# Designing a minibinder against phage shock protein A

The target is phage shock protein A from Gammaproteobacteria.

Target sequence: MYQALNKQRQINDMRQRQQEIQEKLGGELSDPKLKAGLLAESQEIARLIPQIENYVTDVNAPAEHQAKEVEAAESKIAANKERTSKLLRTLLKKQSKLITDQAEAQAEKDKLEKEVNRLASDPEAHAQAKAKLATHEAKIARLNQVSDAIKFNQKNAIDIAAGDVQLQVTDPNALASIALCQRKVEDAMDGTIAHDMAIDALRNEQAKAEREFLGEVDAYEEA

Starting binder: MSKKERKKLARLAKKDPKAYHIYMLKDYIKEAEELAKKYRNLKYDGGDDGKDNEKIRKEMLDINKLFLDDAKERLREVENDD

The predicted pose of the binder on its target:
Amino acid sequence: MYQALNKQRQINDMRQRQQEIQEKLGGELSDPKLKAGLLAESQEIARLIPQIENYVTDVNAPAEHQAKEVEAAESKIAANKERTSKLLRTLLKKQSKLITDQAEAQAEKDKLEKEVNRLASDPEAHAQAKAKLATHEAKIARLNQVSDAIKFNQKNAIDIAAGDVQLQVTDPNALASIALCQRKVEDAMDGTIAHDMAIDALRNEQAKAEREFLGEVDAYEEA
Amino acid sequence: MSKKERKKLARLAKKDPKAYHIYMLKDYIKEAEELAKKYRNLKYDGGDDGKDNEKIRKEMLDINKLFLDDAKERLREVENDD
């Protein structure tokens, strides 16, 4: 671009000189040598201007092509980021609900276990309580299967998004701006990973709080 | 996956990234379809607990369908990208 501006200034100067020559030739010149010199200069200017214009076009074409390819790659990466983010946001909502459902199911299981123990001296009620507990344990297993389905699809969505990025980055015409495109994709990937880690940390904190609560209840009942 | 298969896939990813990406999409689609079949065939008790189990089955199928549809579309896009 900077060299193109210098060459355009040179063309403008040459066109102005050509106009000056035409004005001088339109007047009466008594010196044949001066007249021949002005004609030769005008002809040389007319020859050079197209050559300079062609040079400017040839110099700028690779840079314009490269900039267009960078923009195309950035657009594809942004579209992939938005597509993947929508799927993972949907999965996050499901995982947040699942964590609540798992905590509630565990609390109910603990309550049913105490009921089984309390009814140990009543064979009919004890058998009914044990059947109820077994049905509830099957529900907990189903919730764990939902957790597995979430993690399976989350992992694959991350792997697919990484594969799409790798295809964009390995395009030879996009390699010149690889650092910019790669950084935008890495930020999107890091955000997804940090979110999954935050959910796991929240689950661990909830499980710890539940165990501490149940420990306090057991100590109170013994008193 | 065996150590030998991981090594073969690593070479494919380096040599032909597009073929590797197509393989990963097809492998995922196959696994997701097998899981969907498994979820449809889960047996549940009747009554209120049966209703809860049916809700859980639907949840797993909804998750798989969402991601399966996206993966199939991405596969079509990659295979038609020439």
């Amino acid at each position: 671009m900077y060299q193109a501006l210098n060459k355009q200034r040179q063309i403008n100067d040459m066109r102005q000189r050509q106009q000056e020559i035409q004005e001088k030739l339109g007047g009466e010149l008594s010196d044949p040598k001066l007249k021949a010199g002005l004609l030769a200069e005008s002809q040389e200017i007319a020859r050079l201007i197209p050559q300079i214009e062609n040079y400017v076009t040839d110099v700028n074409a690779p840079a314009e092509h490269q900039a267009k390819e960078v923009e195309a790659a950035e657009s594809k990466i942004a579209a992939n980021k938005e597509r993947t983010s929508k799927l993972l946001r949907t999965l996050l909502k499901k995982q947040s609900k699942l964590i609540t459902d798992q905590a509630e199911a565990q609390a109910e299981k603990d309550k049913l276990e105490k009921e089984v123990n309390r009814l140990a001296s009543d064979p009919e009620a004890h058998a009914q309580a044990k059947a109820k507990l077994a049905t509830h344990e099957a529900k907990i297993a189903r919730l764990n299967q939902v957790s597995d389905a979430i993690k399976f699809n989350q992992k694959n969505a991350i792997d697919i998004a990484a594969g799409d990025v790798q295809l964009q980055v390995t395009d030879p015409n996009a390699l010149a701006s690889i650092a910019l495109c790669q950084r935008k994709v890495e930020d999107a990937m890091d955000g997804t990973i940090a979110h999954d880690m935050a959910i796991d940390a929240l689950r661990n904190e909830q499980a710890k709080a539940e165990r501490e609560f149940l420990g306090e209840v057991d100590a109170y009942e013994e008193a | 996956m065996s150590k030998k298969e991981r090594k073969k896939l690593a070479r494919l990813a380096k040599k032909d990234p597009k073929a590797y990406h197509i393989y990963m999409l097809k492998d995922y689609i196959k696994e997701a379809e097998e899981l969907a079949k498994k979820y449809r065939n889960l047996k549940y008790d009747g009554g209120d607990d049966g209703k809860d189990n049916e809700k859980i089955r639907k949840e797993m199928l909804d998750i798989n369908k969402l991601f399966l549809d996206d993966a199939k579309e991405r596969l079509r896009e990659v295979e038609n990208d020439d």

Every effect described here comes from a computed model of the interface, and neither structures nor outcomes are measured.

## 1. E31W and I63F

In the starting binder, our first incumbent, Glu31 on helix 2 rests against target Phe152, while Ile63 on helix 3 sits among target Lys94, Ile150 and Asn153. With both made aromatic, predicted affinity is much lower.

Trp31 adds target Asn153 and Phe63 adds target Leu91, but contacts disappear elsewhere, including the salt bridge from binder Glu59 to target Lys94. The larger rings may wedge the helices away from the target.

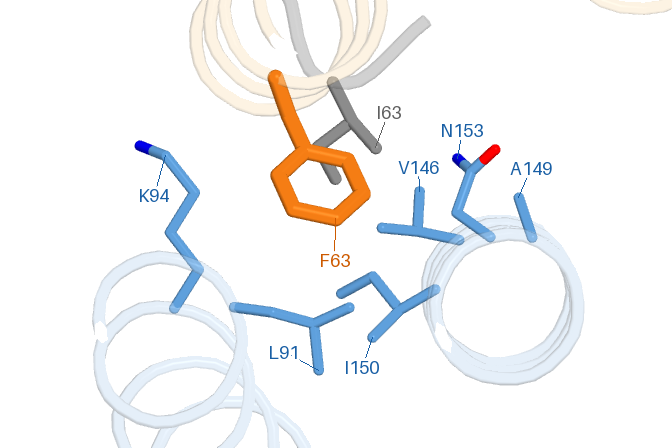
I63F among target Leu91, Lys94, Ile150 and Asn153, with the old side chain gray, the new one orange and the target's residues blue. Only one of the repeated predictions is pictured each time, with dashes for its possible hydrogen bonds; the text counts only contacts that most of the models share.

## 2. H21L and L42E

His21, on helix 2, touches target Ile160, Gly163 and Leu167 and hydrogen-bonds to Asp164; loop residue Leu42 only grazes target Gln145. The pair of swaps is predicted to improve binding, and this variant becomes the incumbent.

Leu21 lies against target Gly163 and Asp164 without the hydrogen bond, and Glu42 forms a salt bridge with target Arg142. Binder Pro17 also gains target Gln166 and Leu167. A nonpolar side chain over the glycine and an acid beside the arginine both make chemical sense, and either could be responsible.

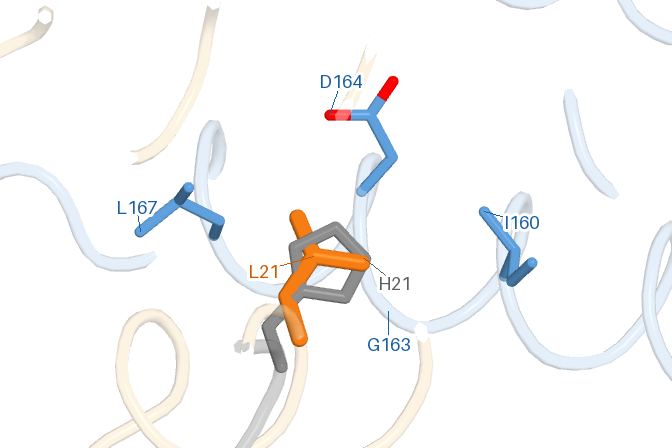
H21L beside target Ile160, Gly163, Asp164 and Leu167.

## 3. Y28L, M60I and D81Q

Tyr28, on helix 2, contacts target Phe152 and Asn156 and hydrogen-bonds to Asn153. Met60, on helix 3, covers target Gln145 and Val146, and Asp81 in the tail pairs with target Lys76. Predicted affinity decreases sharply.

Ile60 keeps its partners, but Leu28 loses Phe152 and the hydrogen bond, and Gln81 cannot form the salt bridge. Binder Phe67 also leaves target Leu87 and Leu91. Weaker hydrophobic packing on both helices is a likely cause.

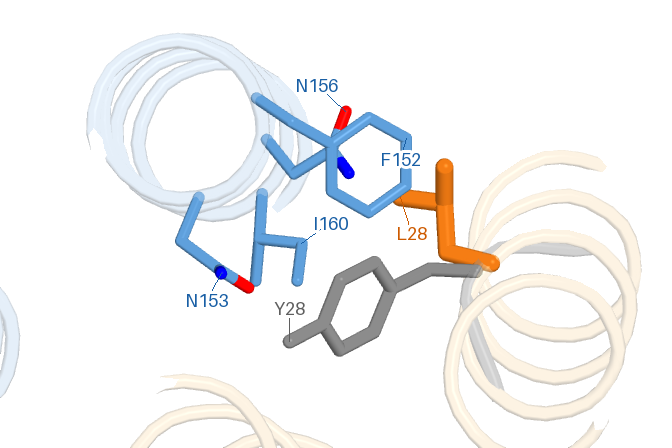
Y28L near target Phe152, Asn153, Asn156 and Ile160.

## 4. Y44N, I56M and L66A

Tyr44, in the loop, leans on target Arg142. On helix 3, Ile56 meets target Arg142 and Leu143, and Leu66 meets target Leu87 and Thr90. The combination is computed to be unfavorable.

Met56 extends to target Val146, but Asn44 has no stable partner and Ala66 hardly reaches Leu87. Shortening those two side chains probably uncovers more surface than the methionine buries.

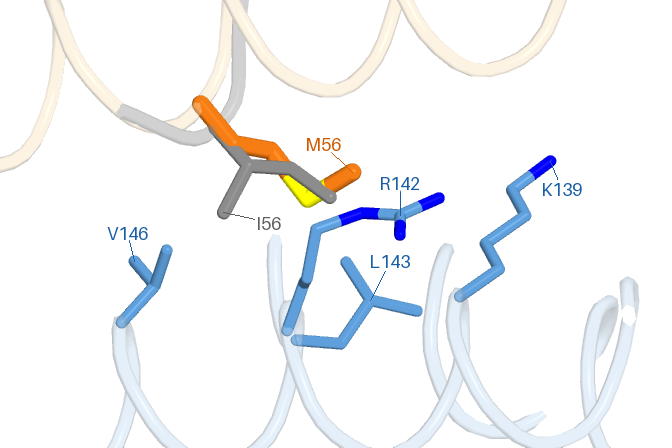
I56M with target Lys139, Arg142, Leu143 and Val146.

## 5. Y28F and M60A

Binder Tyr28 still contacts target Phe152, Asn153 and Asn156, and Met60 still spans target Gln145 and Val146. With both trimmed, predicted affinity is higher, giving a new incumbent.

Phe28 gives up the Asn153 hydrogen bond, keeps its other partners and adds target Ile160. Ala60 touches only Val146. Meanwhile binder Ala32 reaches Phe152, and binder Tyr39 settles against target Gln145, with a backbone hydrogen bond to Arg142. Removing the methionine's bulk may let helix 2 sit closer, though the two swaps act together here.

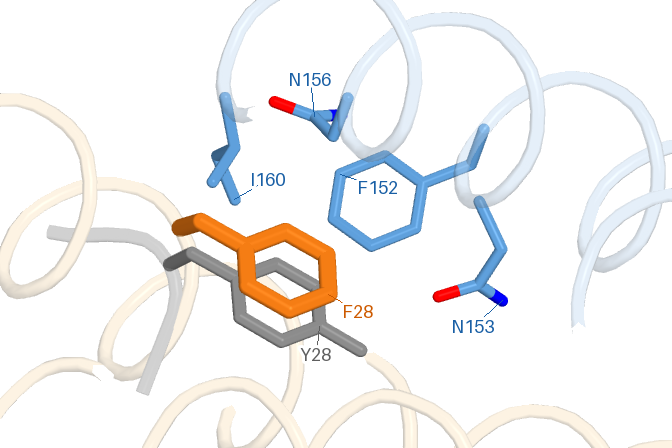
Y28F against target Phe152, Asn153, Asn156 and Ile160.

## 6. D49H and R57D

Loop residue Asp49 touches target Thr135, and Arg57 on helix 3 lies against target Arg142 despite their shared positive charge. The predicted effect is strongly negative.

His49 still touches Thr135, and both Asp57 and binder Glu42 gain salt bridges to Arg142, so the local contacts do not explain the result. Binder Pro17, Ala32 and Tyr39 each lose a contact, which suggests a wider shift in how the binder sits.

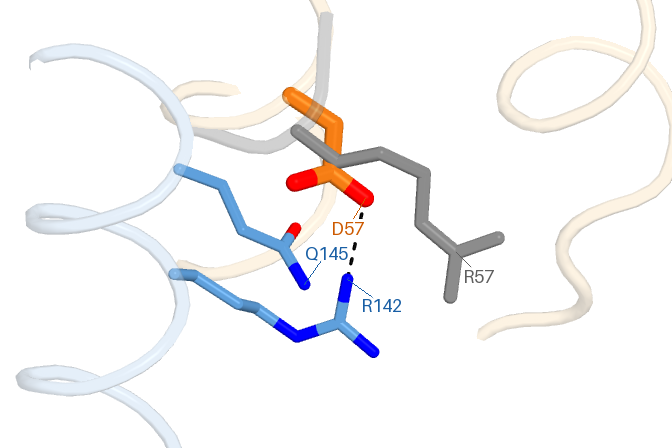
R57D next to target Arg142 and Gln145.

## 7. E42Y, F67L and R74Q

In the incumbent, binder Glu42 hydrogen-bonds to target Gln145 and, through its backbone, to Arg142. On helix 3, Phe67 nests among target Leu87, Leu91, Asn153 and Ala157, while Arg74 lies along target Arg83 and hydrogen-bonds to Thr84. These swaps are predicted to impair binding severely.

The variant has no reliable modelled placement, so its contacts cannot be read. Leucine may underfill the Phe67 site, but three contact points change at once.

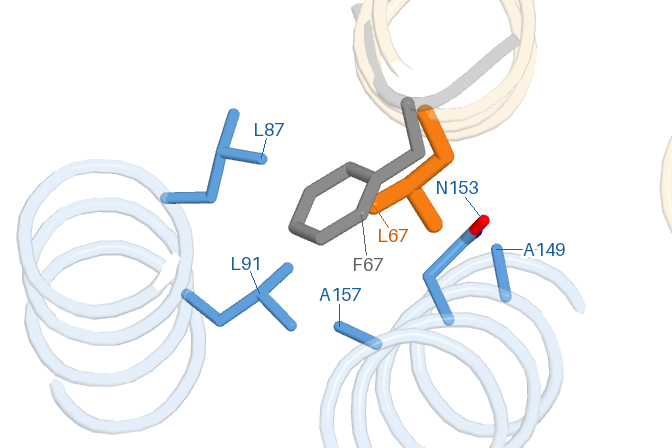
F67L, with the variant overlaid on the incumbent's pose, near target Leu87, Leu91, Asn153 and Ala157.

## 8. I29M, G47A and N53D

Ile29, on helix 2, has no lasting target contact. Gly47 in the loop brushes target Thr135, and Asn53 on helix 3 rests on target Lys139. Predicted affinity increases, and all three swaps pass into the incumbent.

Asp53 now forms a salt bridge with target Arg142, and binder Ile63 regains target Asn153. Met29 remains out of contact and Ala47 only skims target Ala138, so the charge pair is the most plausible contributor, although it is not tested alone.

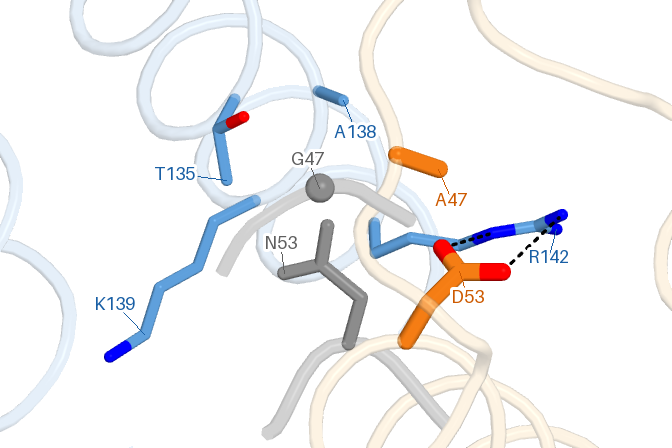
N53D and G47A near target Thr135, Ala138, Lys139 and Arg142.

## 9. I63L and D82L

Binder Ile63 contacts target Lys94, Ala149, Ile150 and Asn153, and the terminal Asp82 makes a backbone hydrogen bond to target Asn173. Predicted affinity is essentially unchanged, and the incumbent stays.

Leu63 sits against target Leu91 and Ile150, binder Glu59 trades target Lys94 for Lys97, and the tail loses its bonds to Asn173 and Lys76. Position 63 apparently accepts another aliphatic residue of the same size, and the tail seems to matter little.

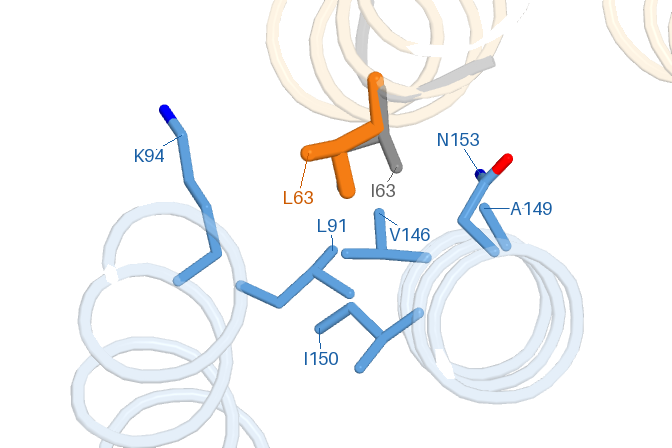
I63L among target Leu91, Lys94, Ala149, Ile150 and Asn153.

## 10. A10E and Y44D

Ala10, on helix 1, makes no consistent target contact. Binder Tyr44 now covers target Ala138, Ala141, Arg142 and Gln145, hydrogen-bonding to the last. Predicted affinity is lower.

Neither new acid engages the target, and binder Gly46 loses its backbone hydrogen bond to target Thr135. The tyrosine ring probably holds the loop down in a way a short carboxylate cannot.

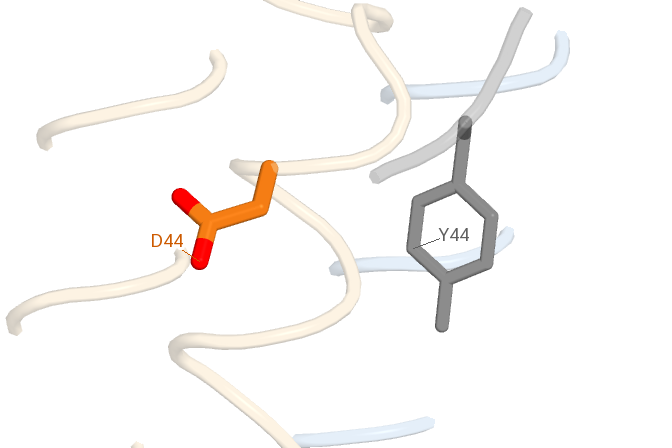
Y44D, with the incumbent overlaid on the variant's pose and no target residue near enough to draw.

## 11. K14S and L35A

Lys14, on helix 1, is clear of the target, while Leu35 on helix 2 touches target Phe152. The computed effect is about neutral, so neither swap is kept.

Neither new residue engages the target. Leu35 appears dispensable, perhaps because binder Phe28, Glu31 and Ala32 also surround Phe152.

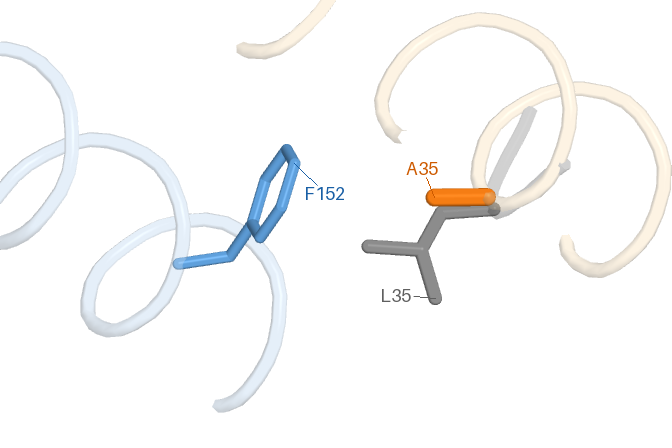
L35A beside target Phe152.

## 12. K38R, E42D and E59Q

Lys38, on helix 2, grazes target Gln145, and binder Glu42 hydrogen-bonds to Gln145 and Arg142. On helix 3, Glu59 pairs with target Lys94 and touches Val146. Predicted affinity holds about level, leaving the incumbent in place.

Arg38 stays marginal, Asp42 reproduces both hydrogen bonds, and Gln59 keeps Val146 without the salt bridge. That charge pair seems to contribute little.

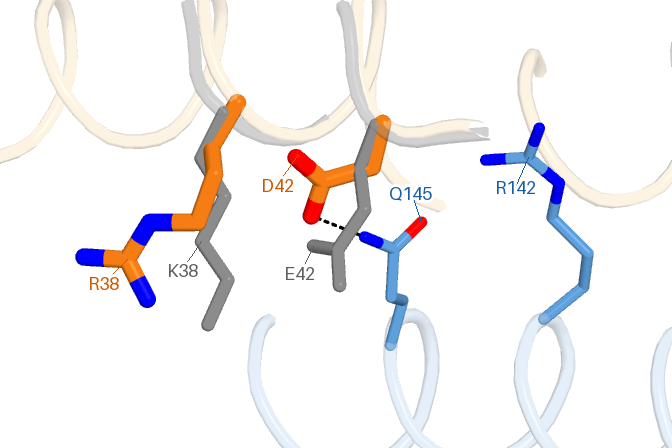
E42D and K38R near target Arg142 and Gln145.

## 13. K14T and A32G

Binder Lys14 has no target partner, and Ala32 on helix 2 puts its methyl group against target Phe152. There is no appreciable change in predicted affinity, and the incumbent stands.

Thr14 also stays out of contact, and Gly32 scarcely meets the ring. The methyl contact is probably a minor one.

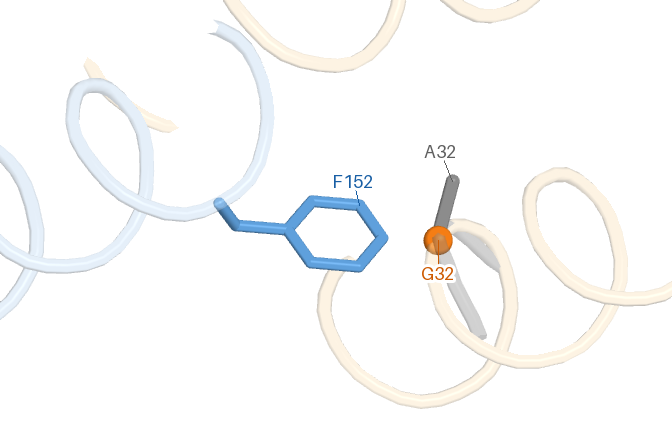
A32G beside target Phe152.

## 14. F28Y, A32S and A47G

Binder Phe28 lies on target Phe152, Asn156 and Ile160, Ala32 touches Phe152, and Ala47 skims target Ala138. Predicted binding is much the same, so the incumbent is retained.

Tyr28 keeps the packing and restores the hydrogen bond to target Asn153, Ser32 still touches Phe152, and Gly47 brushes target Thr135. Either ring seems to serve at 28. These reversions hint that the earlier predicted gains owe more to M60A and N53D than to Y28F and G47A.

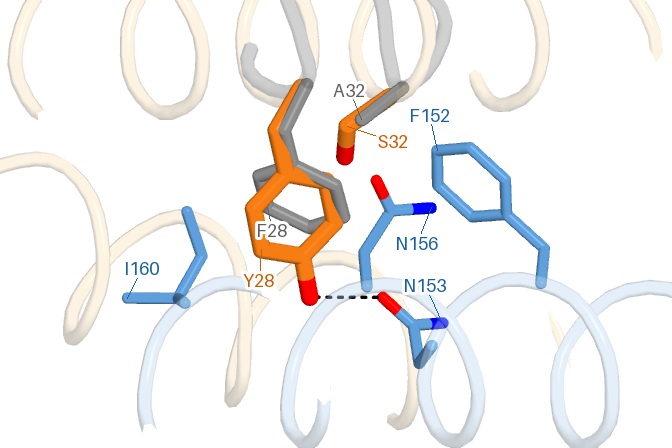
F28Y and A32S with target Phe152, Asn153, Asn156 and Ile160.

## 15. L21I and Y44A

Binder Leu21 contacts target Gly163, Asp164 and Leu167, while Tyr44 spans the target helix from Ala138 to Gln145. The predicted effect is negative.

Ile21 shifts to target Ile160 and Gly163. Ala44 retains only Ala138, and the bond from binder Gly46 to target Thr135 is lost again. Every variant that removes Tyr44 has lower predicted affinity, which implicates the ring, though another swap always accompanies its removal.

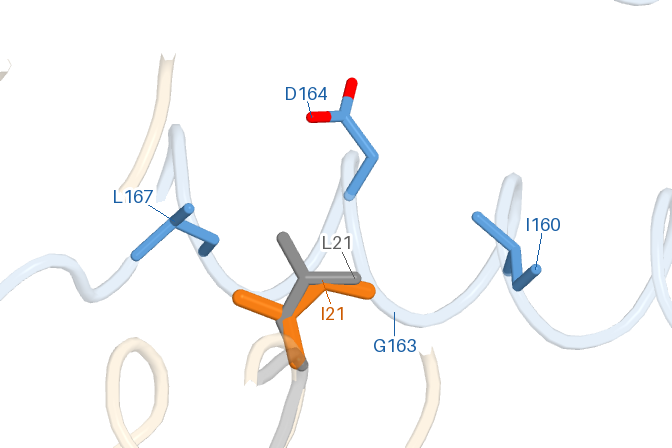
L21I near target Ile160, Gly163, Asp164 and Leu167.

## 16. Y39R and A47L

Tyr39, at the end of helix 2, rests on target Gln145 and Ala149 and makes a backbone hydrogen bond to Arg142. Binder Ala47 lightly touches target Ala138. This pair is predicted to impair binding.

Arg39 keeps only Gln145. Leu47 reaches target Thr135, but binder Glu42, Tyr44 and Gly46 each lose a contact. The loop seems to be displaced, whether by leucine's bulk or by a new positive charge near Arg142.

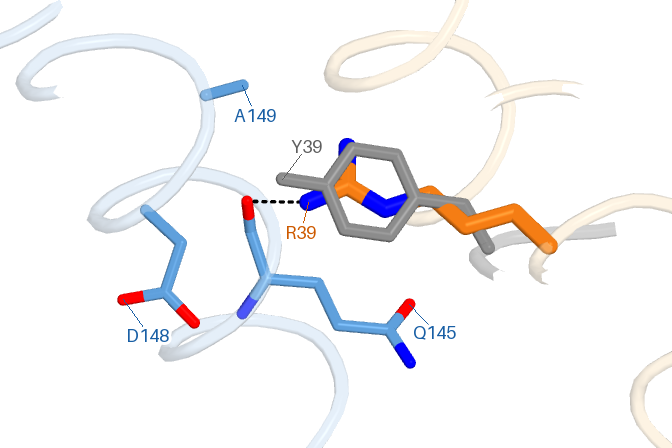
Y39R beside target Gln145, Asp148 and Ala149.

## 17. L35K and I63W

Binder Leu35 touches target Phe152, and Ile63 fits among target Lys94, Ala149, Ile150 and Asn153. Predicted affinity decreases steeply.

No trustworthy binding arrangement emerges. Since position 35 tolerates alanine and the Phe63 variant also fares badly, crowding by tryptophan is the likelier cause, though the added lysine charge could contribute.

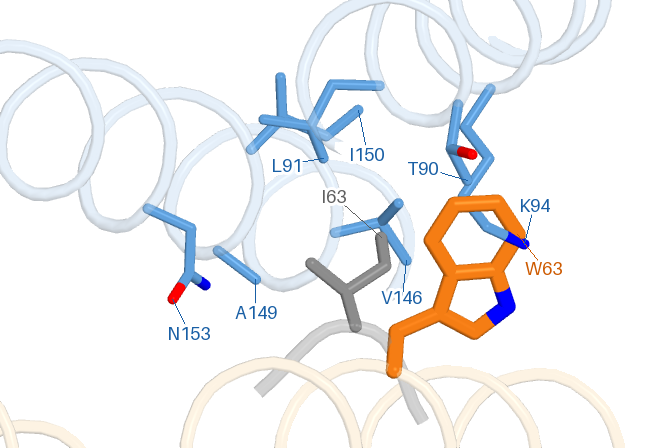
I63W, with the variant overlaid on the incumbent's pose, among target Leu91, Lys94, Ala149, Ile150 and Asn153.

## What the target wants

The best design is variant 8, carrying H21L, Y28F, I29M, L42E, G47A, N53D and M60A. Its interface is confidently modelled, and its predicted affinity is far higher than that of the starting binder.

Final binder: MSKKERKKLARLAKKDPKAYLIYMLKDFMKEAEELAKKYRNEKYDGADDGKDDEKIRKEALDINKLFLDDAKERLREVENDD

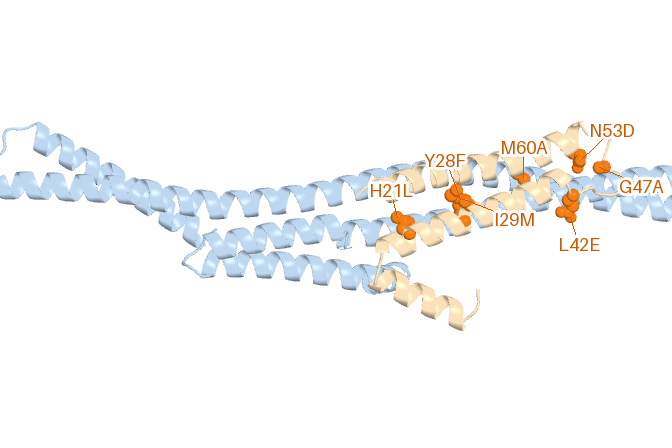
The final complex, with the target pale blue, the binder pale orange and side chains that differ from the start as orange spheres.

The predictions favor a hydrophobic core laid along the target's helices, although individual roles are inferred from grouped swaps. Binder position 28 suits an aromatic ring against target Phe152 and Ile160, and position 21 suits leucine over target Gly163. On helix 3, the preferred pattern is alanine at 60 against target Val146, isoleucine or leucine at 63 against target Ile150, and Leu66 and Phe67 over target Leu87.

Around target Arg142 and Gln145, the models favor tyrosines at binder positions 39 and 44 and acids at 42 and 53. Binder positions 14, 32, 35 and 59 and the final residue tolerate the changes tried.

The predictions argue against aromatic bulk at 63, smaller side chains at 44, and loss of the rings at 28, 39 or 67. They also caution against judging by salt bridges alone: the variant that reverses the charge of binder Arg57 gains them, yet its predicted affinity is much lower.